# Nanobody mutations against a DUF4369 domain-containing protein

The target is a DUF4369 domain-containing protein from *Phnomibacter ginsenosidimutans*.

Target sequence: MKYILIIGLLLSCSKPTLTASDELLITSDKCFVKYSIYRIVEHPTDSLRFQASGIIDCNYSKEARHRIPVGKYLLVGETDGEIVNLSFEKHQSRFSLSI

Starting nanobody: DVQLQESGGGSVQAGGSLTLSCTASGLILGININGWYRQAPGKERELIATIDPDGIAFYKDSVQGRFIITRDNTGDNTKSTVTLQMNRLKPEDTAVYYCNTFVLSLGRFTWGQGTRVTVSS

All structures and outcomes described here come from computation rather than experiment.

## Step 1: F58H and F102L

The predicted affinity conferred by F58H and F102L falls far below that of the starting nanobody, the initial baseline. Originally, binder Phe58 in CDR2 lies against target Val76 and Glu78, while binder Phe102 in CDR3 covers target Ile40 and Leu74. The variant has no reliably modelled binding position. Reduced hydrophobic surface may be responsible, since histidine is more polar than phenylalanine and leucine is smaller.

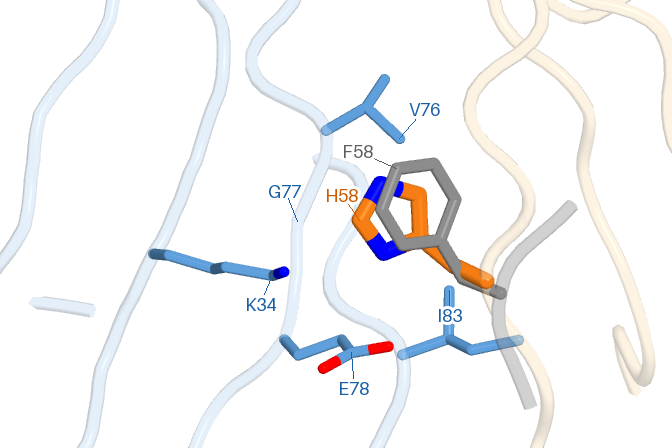
F58H near target Val76 and Glu78, with the old side chain gray, the new one orange and target residues blue. Each close-up shows one of several predicted models, with close polar atoms joined by dashes; the discussion ignores those that don't recur across predictions.

## Step 2: I33F, T50R, F102Q and S105G

The modelled interaction between the target and the I33F, T50R, F102Q and S105G variant suffers badly. In the baseline, binder Ile33 meets target Leu74 and Val76, and binder Thr50 touches target Ile83 and hydrogen-bonds to target Asn85. The mutations bring bulk, charge and polarity to a largely nonpolar surface, which may explain why no dependable complex emerges.

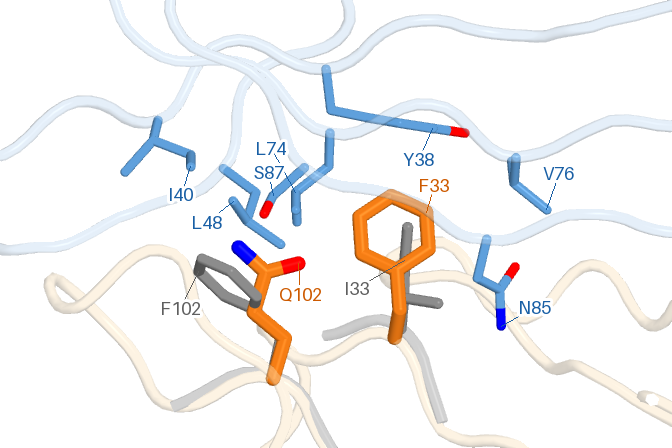
I33F and F102Q, overlaid on the earlier pose, near target Ile40, Leu74 and Val76.

## Step 3: P53G and F58L

Under P53G and F58L, predicted affinity for the target goes down sharply. Binder Pro53 normally rests on target Tyr38 and Leu48. Glycine could loosen CDR2 just as leucine takes an aromatic ring away from target Val76, but the variant's placement is too uncertain to confirm this.

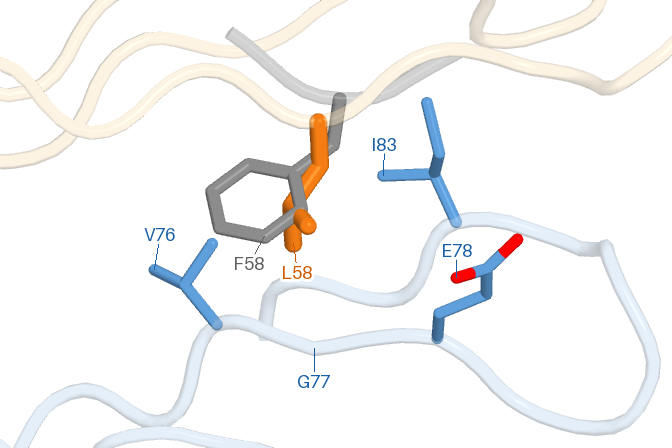
F58L beside target Val76, Gly77, Glu78 and Ile83.

## Step 4: I33V

The computed affinity conferred by I33V exceeds that of the baseline. Shorter by a carbon, this CDR1 side chain keeps its contacts with target Leu74 and Val76 and adds target Asn85. Valine remains branched and hydrophobic, and may let the loop settle closer to the target's strands. I33V is carried forward.

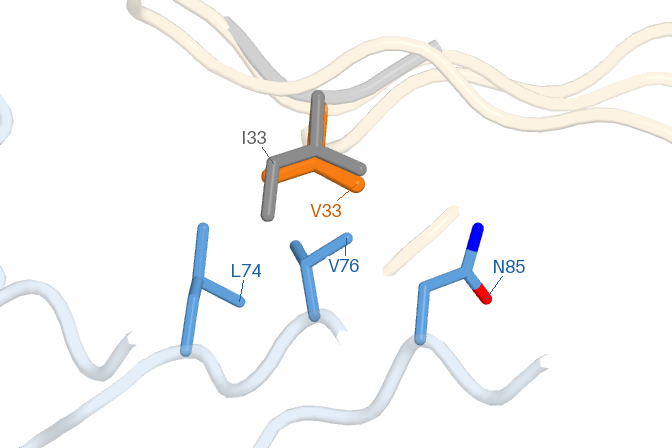
I33V beside target Leu74, Val76 and Asn85.

## Step 5: N32L and T50Y

The predicted interaction suffers greatly with N32L and T50Y. Binder Asn32 only grazes target Leu48, whereas binder Thr50 sits against target Ile83 and Asn85. The variant cannot be placed reliably. Tyrosine, like arginine earlier, may be too large for position 50, although neither is tested alone.

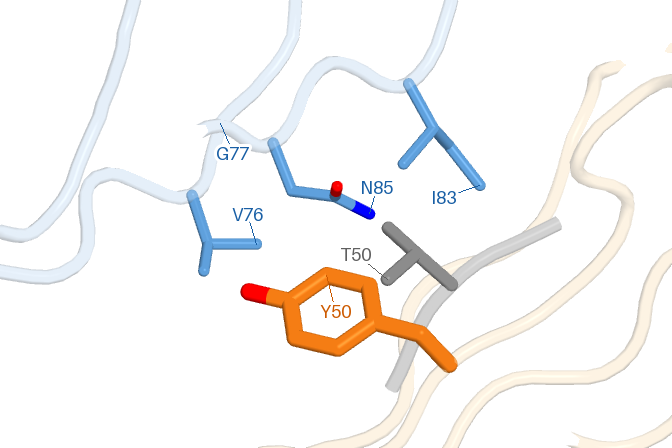
T50Y near target Val76, Ile83 and Asn85.

## Step 6: D52W, F58W, S105A and F109Y

Under D52W, F58W, S105A and F109Y, expected affinity drops steeply. In the baseline, binder Asp52 hydrogen-bonds to target Tyr38 and shares target Val76 with binder Phe58, while binder Phe109 touches target Leu74, Asn85 and Leu86. The tryptophans may crowd CDR2, but there is no trustworthy bound model to show it.

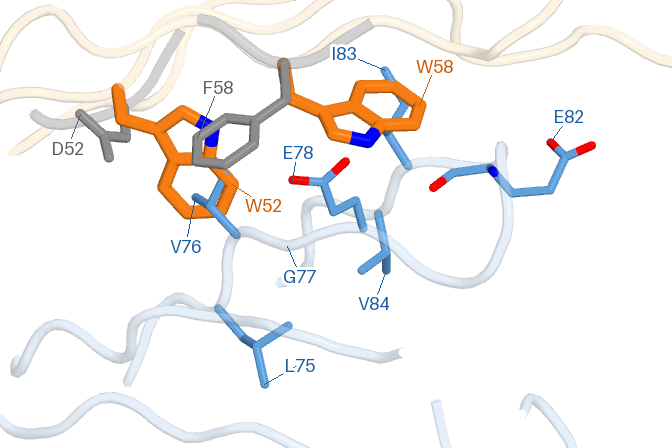
D52W and F58W, overlaid on the earlier pose, near target Val76, Glu78 and Ile83.

## Step 7: N34K and D52W

The predicted affinity conferred by N34K and D52W trails far behind the baseline's. A long, charged lysine replaces binder Asn34, which only brushes target Asn85, and tryptophan again replaces a small polar partner of target Tyr38. Either could disturb the fit, and the binding geometry is unresolved.

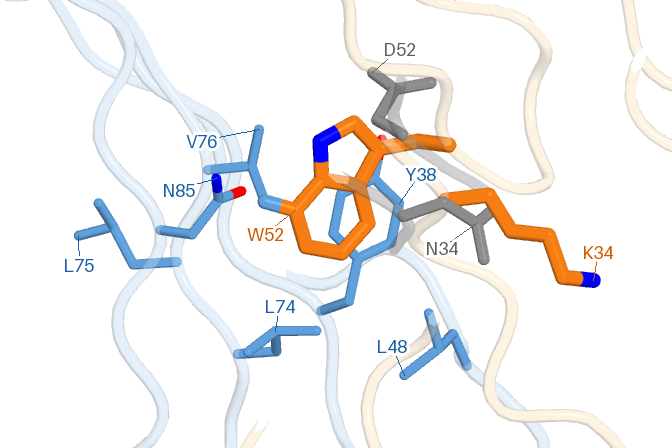
D52W and N34K near target Tyr38, Val76 and Asn85.

## Step 8: N32L and D52T

The modelled interaction between the target and the N32L and D52T variant suffers heavily. Binder Leu32 hardly reaches target Leu48, while binder Thr52 preserves the hydrogen bond to target Tyr38 and adds packing there. Binder Phe58 gains target Lys34 and Gly77, but binder Val33 loses target Asn85 and binder Phe109 loses target Leu86. These modest shifts do not explain so large a decline.

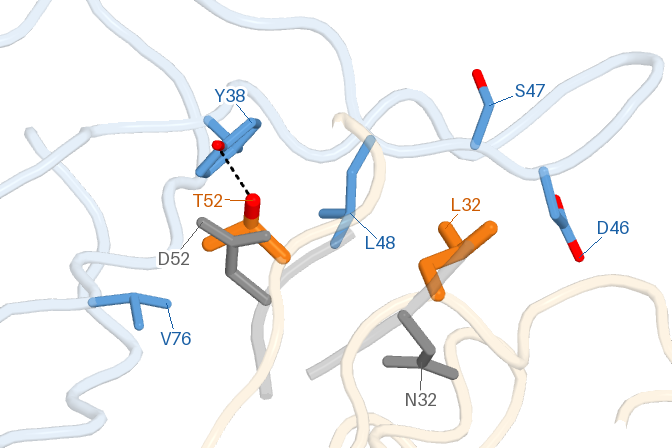
D52T and N32L near target Tyr38, Leu48 and Val76.

## Step 9: G35Y, Y59I, F102R and S105T

Under G35Y, Y59I, F102R and S105T, computed affinity goes down sharply. Binder Tyr35, Arg102 and Thr105 form hydrogen bonds with target Asn85, Ser87 and Asp46, respectively, while binder Ile59 stays peripheral. However, position 102 gives up its packing against target Ile40 and Leu74, and binder Thr50 loses its bond to target Asn85. The new polar contacts may not repay the lost hydrophobic burial.

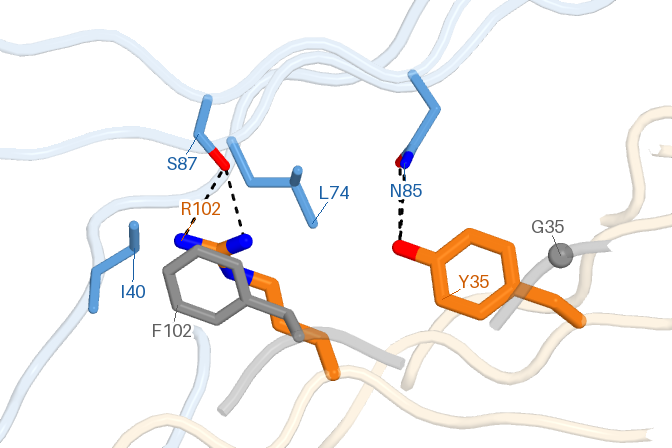
F102R and G35Y near target Ile40, Leu74, Asn85 and Ser87.

## Step 10: D54L and S105Y

The expected affinity conferred by D54L and S105Y trails the baseline's by a wide margin. Leucine cannot reproduce the hydrogen bond from binder Asp54 to target Tyr38, and tyrosine adds bulk where binder Ser105 skims target Asp46. Either may contribute, but the variant has no well-defined position on the target.

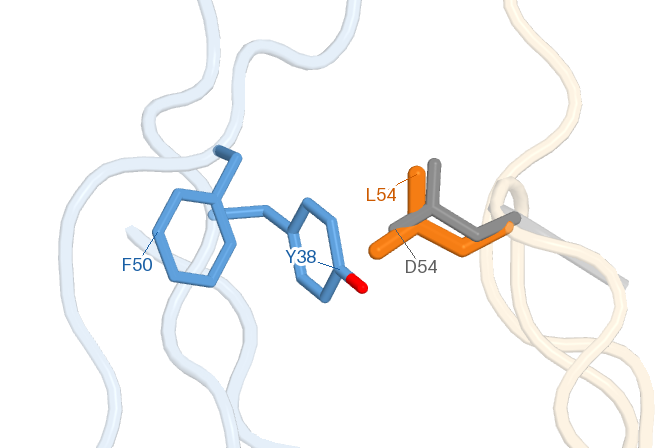
D54L, overlaid on the earlier pose, near target Tyr38 and Phe50.

## Step 11: I28N

The predicted interaction between the target and the I28N variant suffers. Neither side chain at this CDR1 position makes a lasting contact with the target, so the contacts offer no explanation. The baseline still carries only I33V.

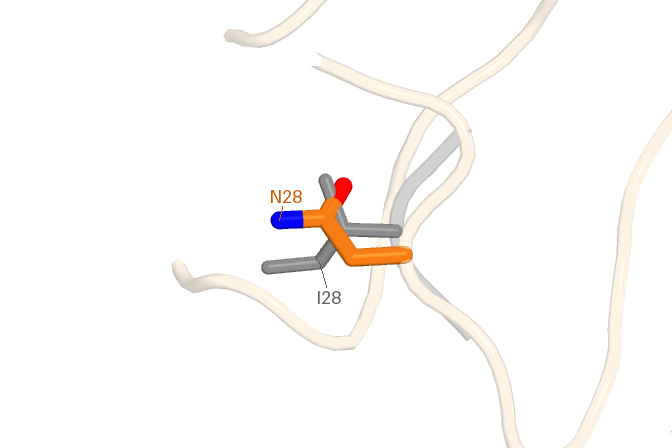
I28N, with no target residue close enough to be drawn.

## Step 12: I31N and D52T

Under I31N and D52T, predicted affinity goes up. Binder position 31 grazes target Leu48 before and after. Binder Thr52 again both hydrogen-bonds to and leans on target Tyr38, as suits a side chain with a hydroxyl and a methyl group. Binder Phe58 extends to target Lys34 and Tyr35, and binder Thr50 exchanges its bond to target Asn85 for contact with target Val76.

Because D52T fared poorly alongside N32L, its value appears to depend on its company. Both I31N and D52T join the baseline.

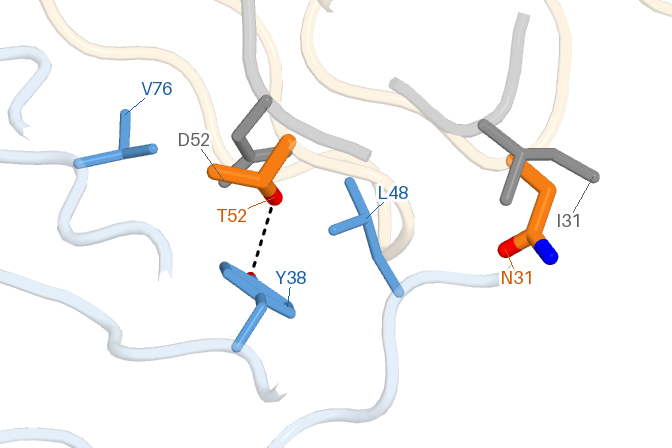
D52T and I31N near target Tyr38, Leu48 and Val76.

## Step 13: N32L, N34V, L104P and F109N

The modelled affinity conferred by N32L, N34V, L104P and F109N exceeds that of the baseline. CDR1 now lies along target residues 46 to 48: binder Leu32 meets target Asp46 and Ser47, binder Asn31 pairs its backbone with that of target Leu48, and binder Val33 also reaches this leucine.

In CDR3, Pro104 keeps the old leucine's contact with target Asp46 but trades target Ser47 and Leu48 for Ile40 and Glu42. Binder Asn109 loses the phenylalanine's contacts with target Leu74 and Asn85, and binder position 34 stays off the interface. The compact proline may make room for CDR1, although no mutation can be credited individually. All four are carried forward.

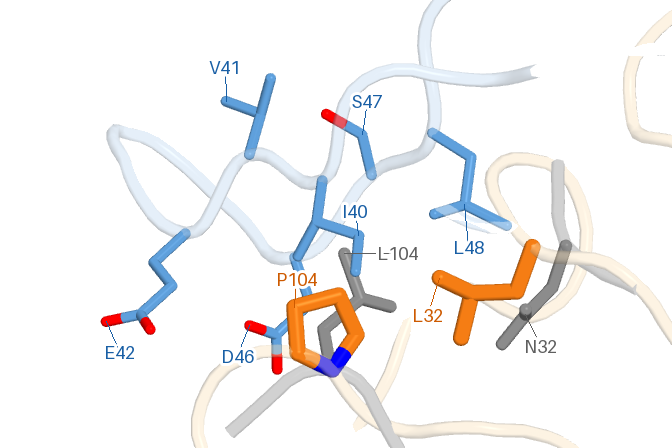
L104P and N32L near target Ile40, Glu42, Asp46 and Ser47.

## Step 14: N31Y

The computed interaction is essentially unaffected by N31Y. Binder Tyr31 retains the contact with target Ser47 and the backbone bond to target Leu48. It also reaches target Thr45, while binder Leu32 loses target Asp46. A bond made through the main chain plausibly tolerates either side chain. The baseline keeps Asn31.

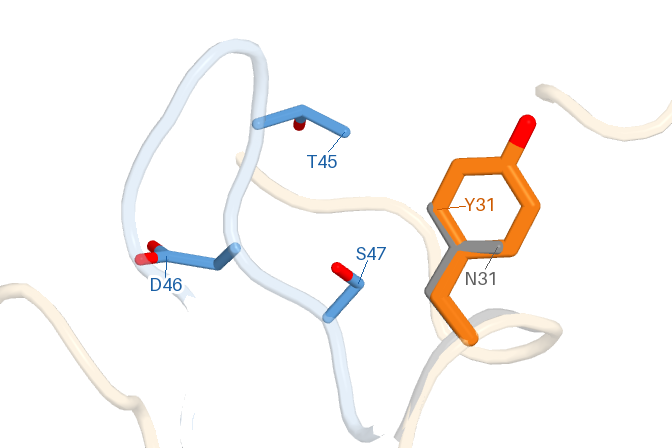
N31Y beside target Thr45, Asp46 and Ser47.

## Step 15: I28S, L32I, P53F and F58Y

Under I28S, L32I, P53F and F58Y, expected affinity falls steeply. Binder Tyr58 gains hydrogen bonding to target Ser36, and binder Phe53 adds contact with target Leu48. Meanwhile, binder Ser28 and Ile32 lose touch with the target's Thr45 to Ser47 stretch, and binder Thr50 leaves target Ile83. These losses may outweigh the gains.

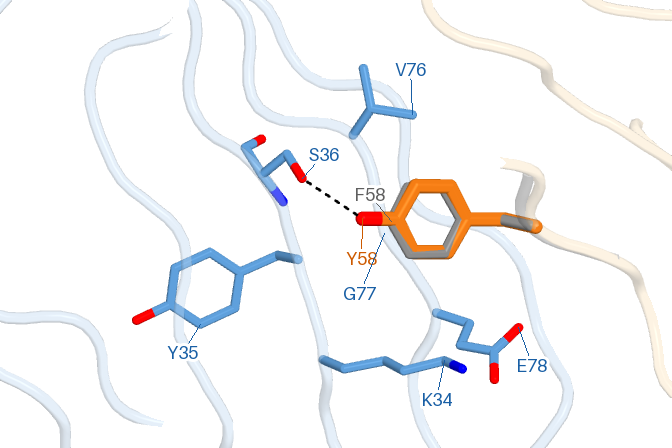
F58Y near target Lys34, Ser36, Val76 and Glu78.

## Step 16: P53V, F58Y, Y59I and S105Y

The predicted affinity conferred by P53V, F58Y, Y59I and S105Y lies far below the baseline's. Binder Tyr58 again bonds to target Ser36, but binder Val53 loses target Tyr38 and binder Ile59 loses the backbone bond to target Glu78. Binder Tyr105 holds target Asp46 only through its backbone, where serine also used its side chain. The decline may reflect these scattered losses and cannot be assigned to F58Y alone.

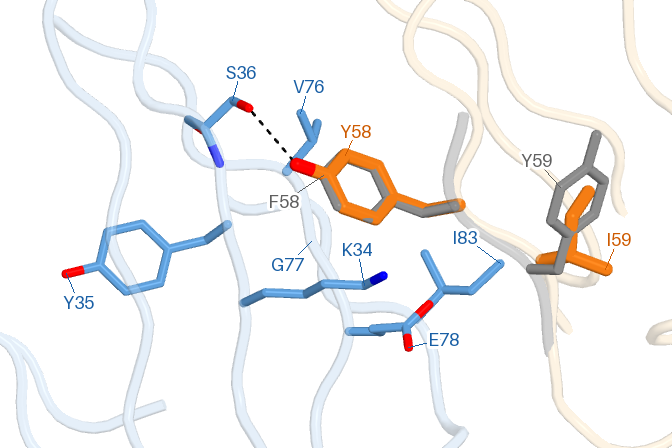
F58Y and Y59I near target Ser36, Glu78 and Ile83.

## The final design

The best design comes from step 13 and combines I31N, N32L, I33V, N34V, D52T, L104P and F109N. It is predicted to bind far better than the start, with a confidently modelled interface.

Final sequence: DVQLQESGGGSVQAGGSLTLSCTASGLILGNLVVGWYRQAPGKERELIATITPDGIAFYKDSVQGRFIITRDNTGDNTKSTVTLQMNRLKPEDTAVYYCNTFVPSLGRNTWGQGTRVTVSS

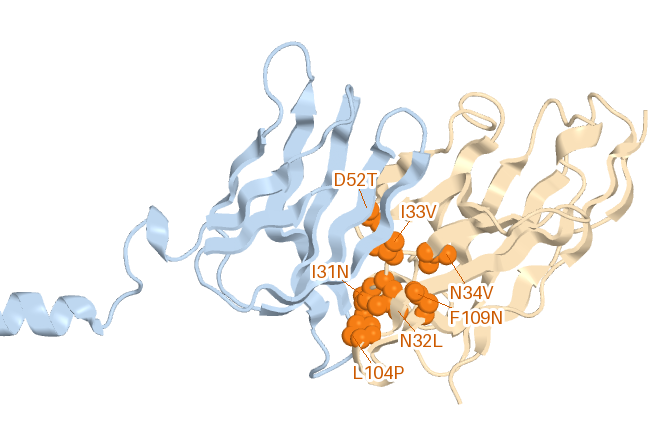
The whole final complex, with the target pale blue, the binder pale orange and side chains that differ from the start as orange spheres.

## What this target wants from a binder

The predictions favor hydrophobic cover over the target's strands. Binder Val33, the only improvement isolated by a single mutation, fits target Leu48, Leu74 and Val76. Binder Phe58 spans target Lys34, Tyr35 and Val76 to Glu78, and binder Phe102 covers target Ile40.

They also favor compact side chains nearby: binder Thr50 against target Val76 and Ile83, and binder Thr52, Pro53 and Asp54 around target Tyr38, with the threonine and aspartate supplying hydrogen bonds. Around target Asp46, binder Leu32 and Pro104 provide packing and binder Ser105 a small hydrogen-bonding group. Backbone bonds from binder positions 31, 59 and 61 and a salt bridge from binder Lys60 to target Glu82 complete the interface.

The predictions disfavor variants with bulky residues at binder positions 50 or 52, or with replacements of binder Pro53, Asp54, Phe58, Phe102 or Ser105, although all these warnings come from combined mutations. They also argue against accepting new hydrogen bonds at the cost of established packing.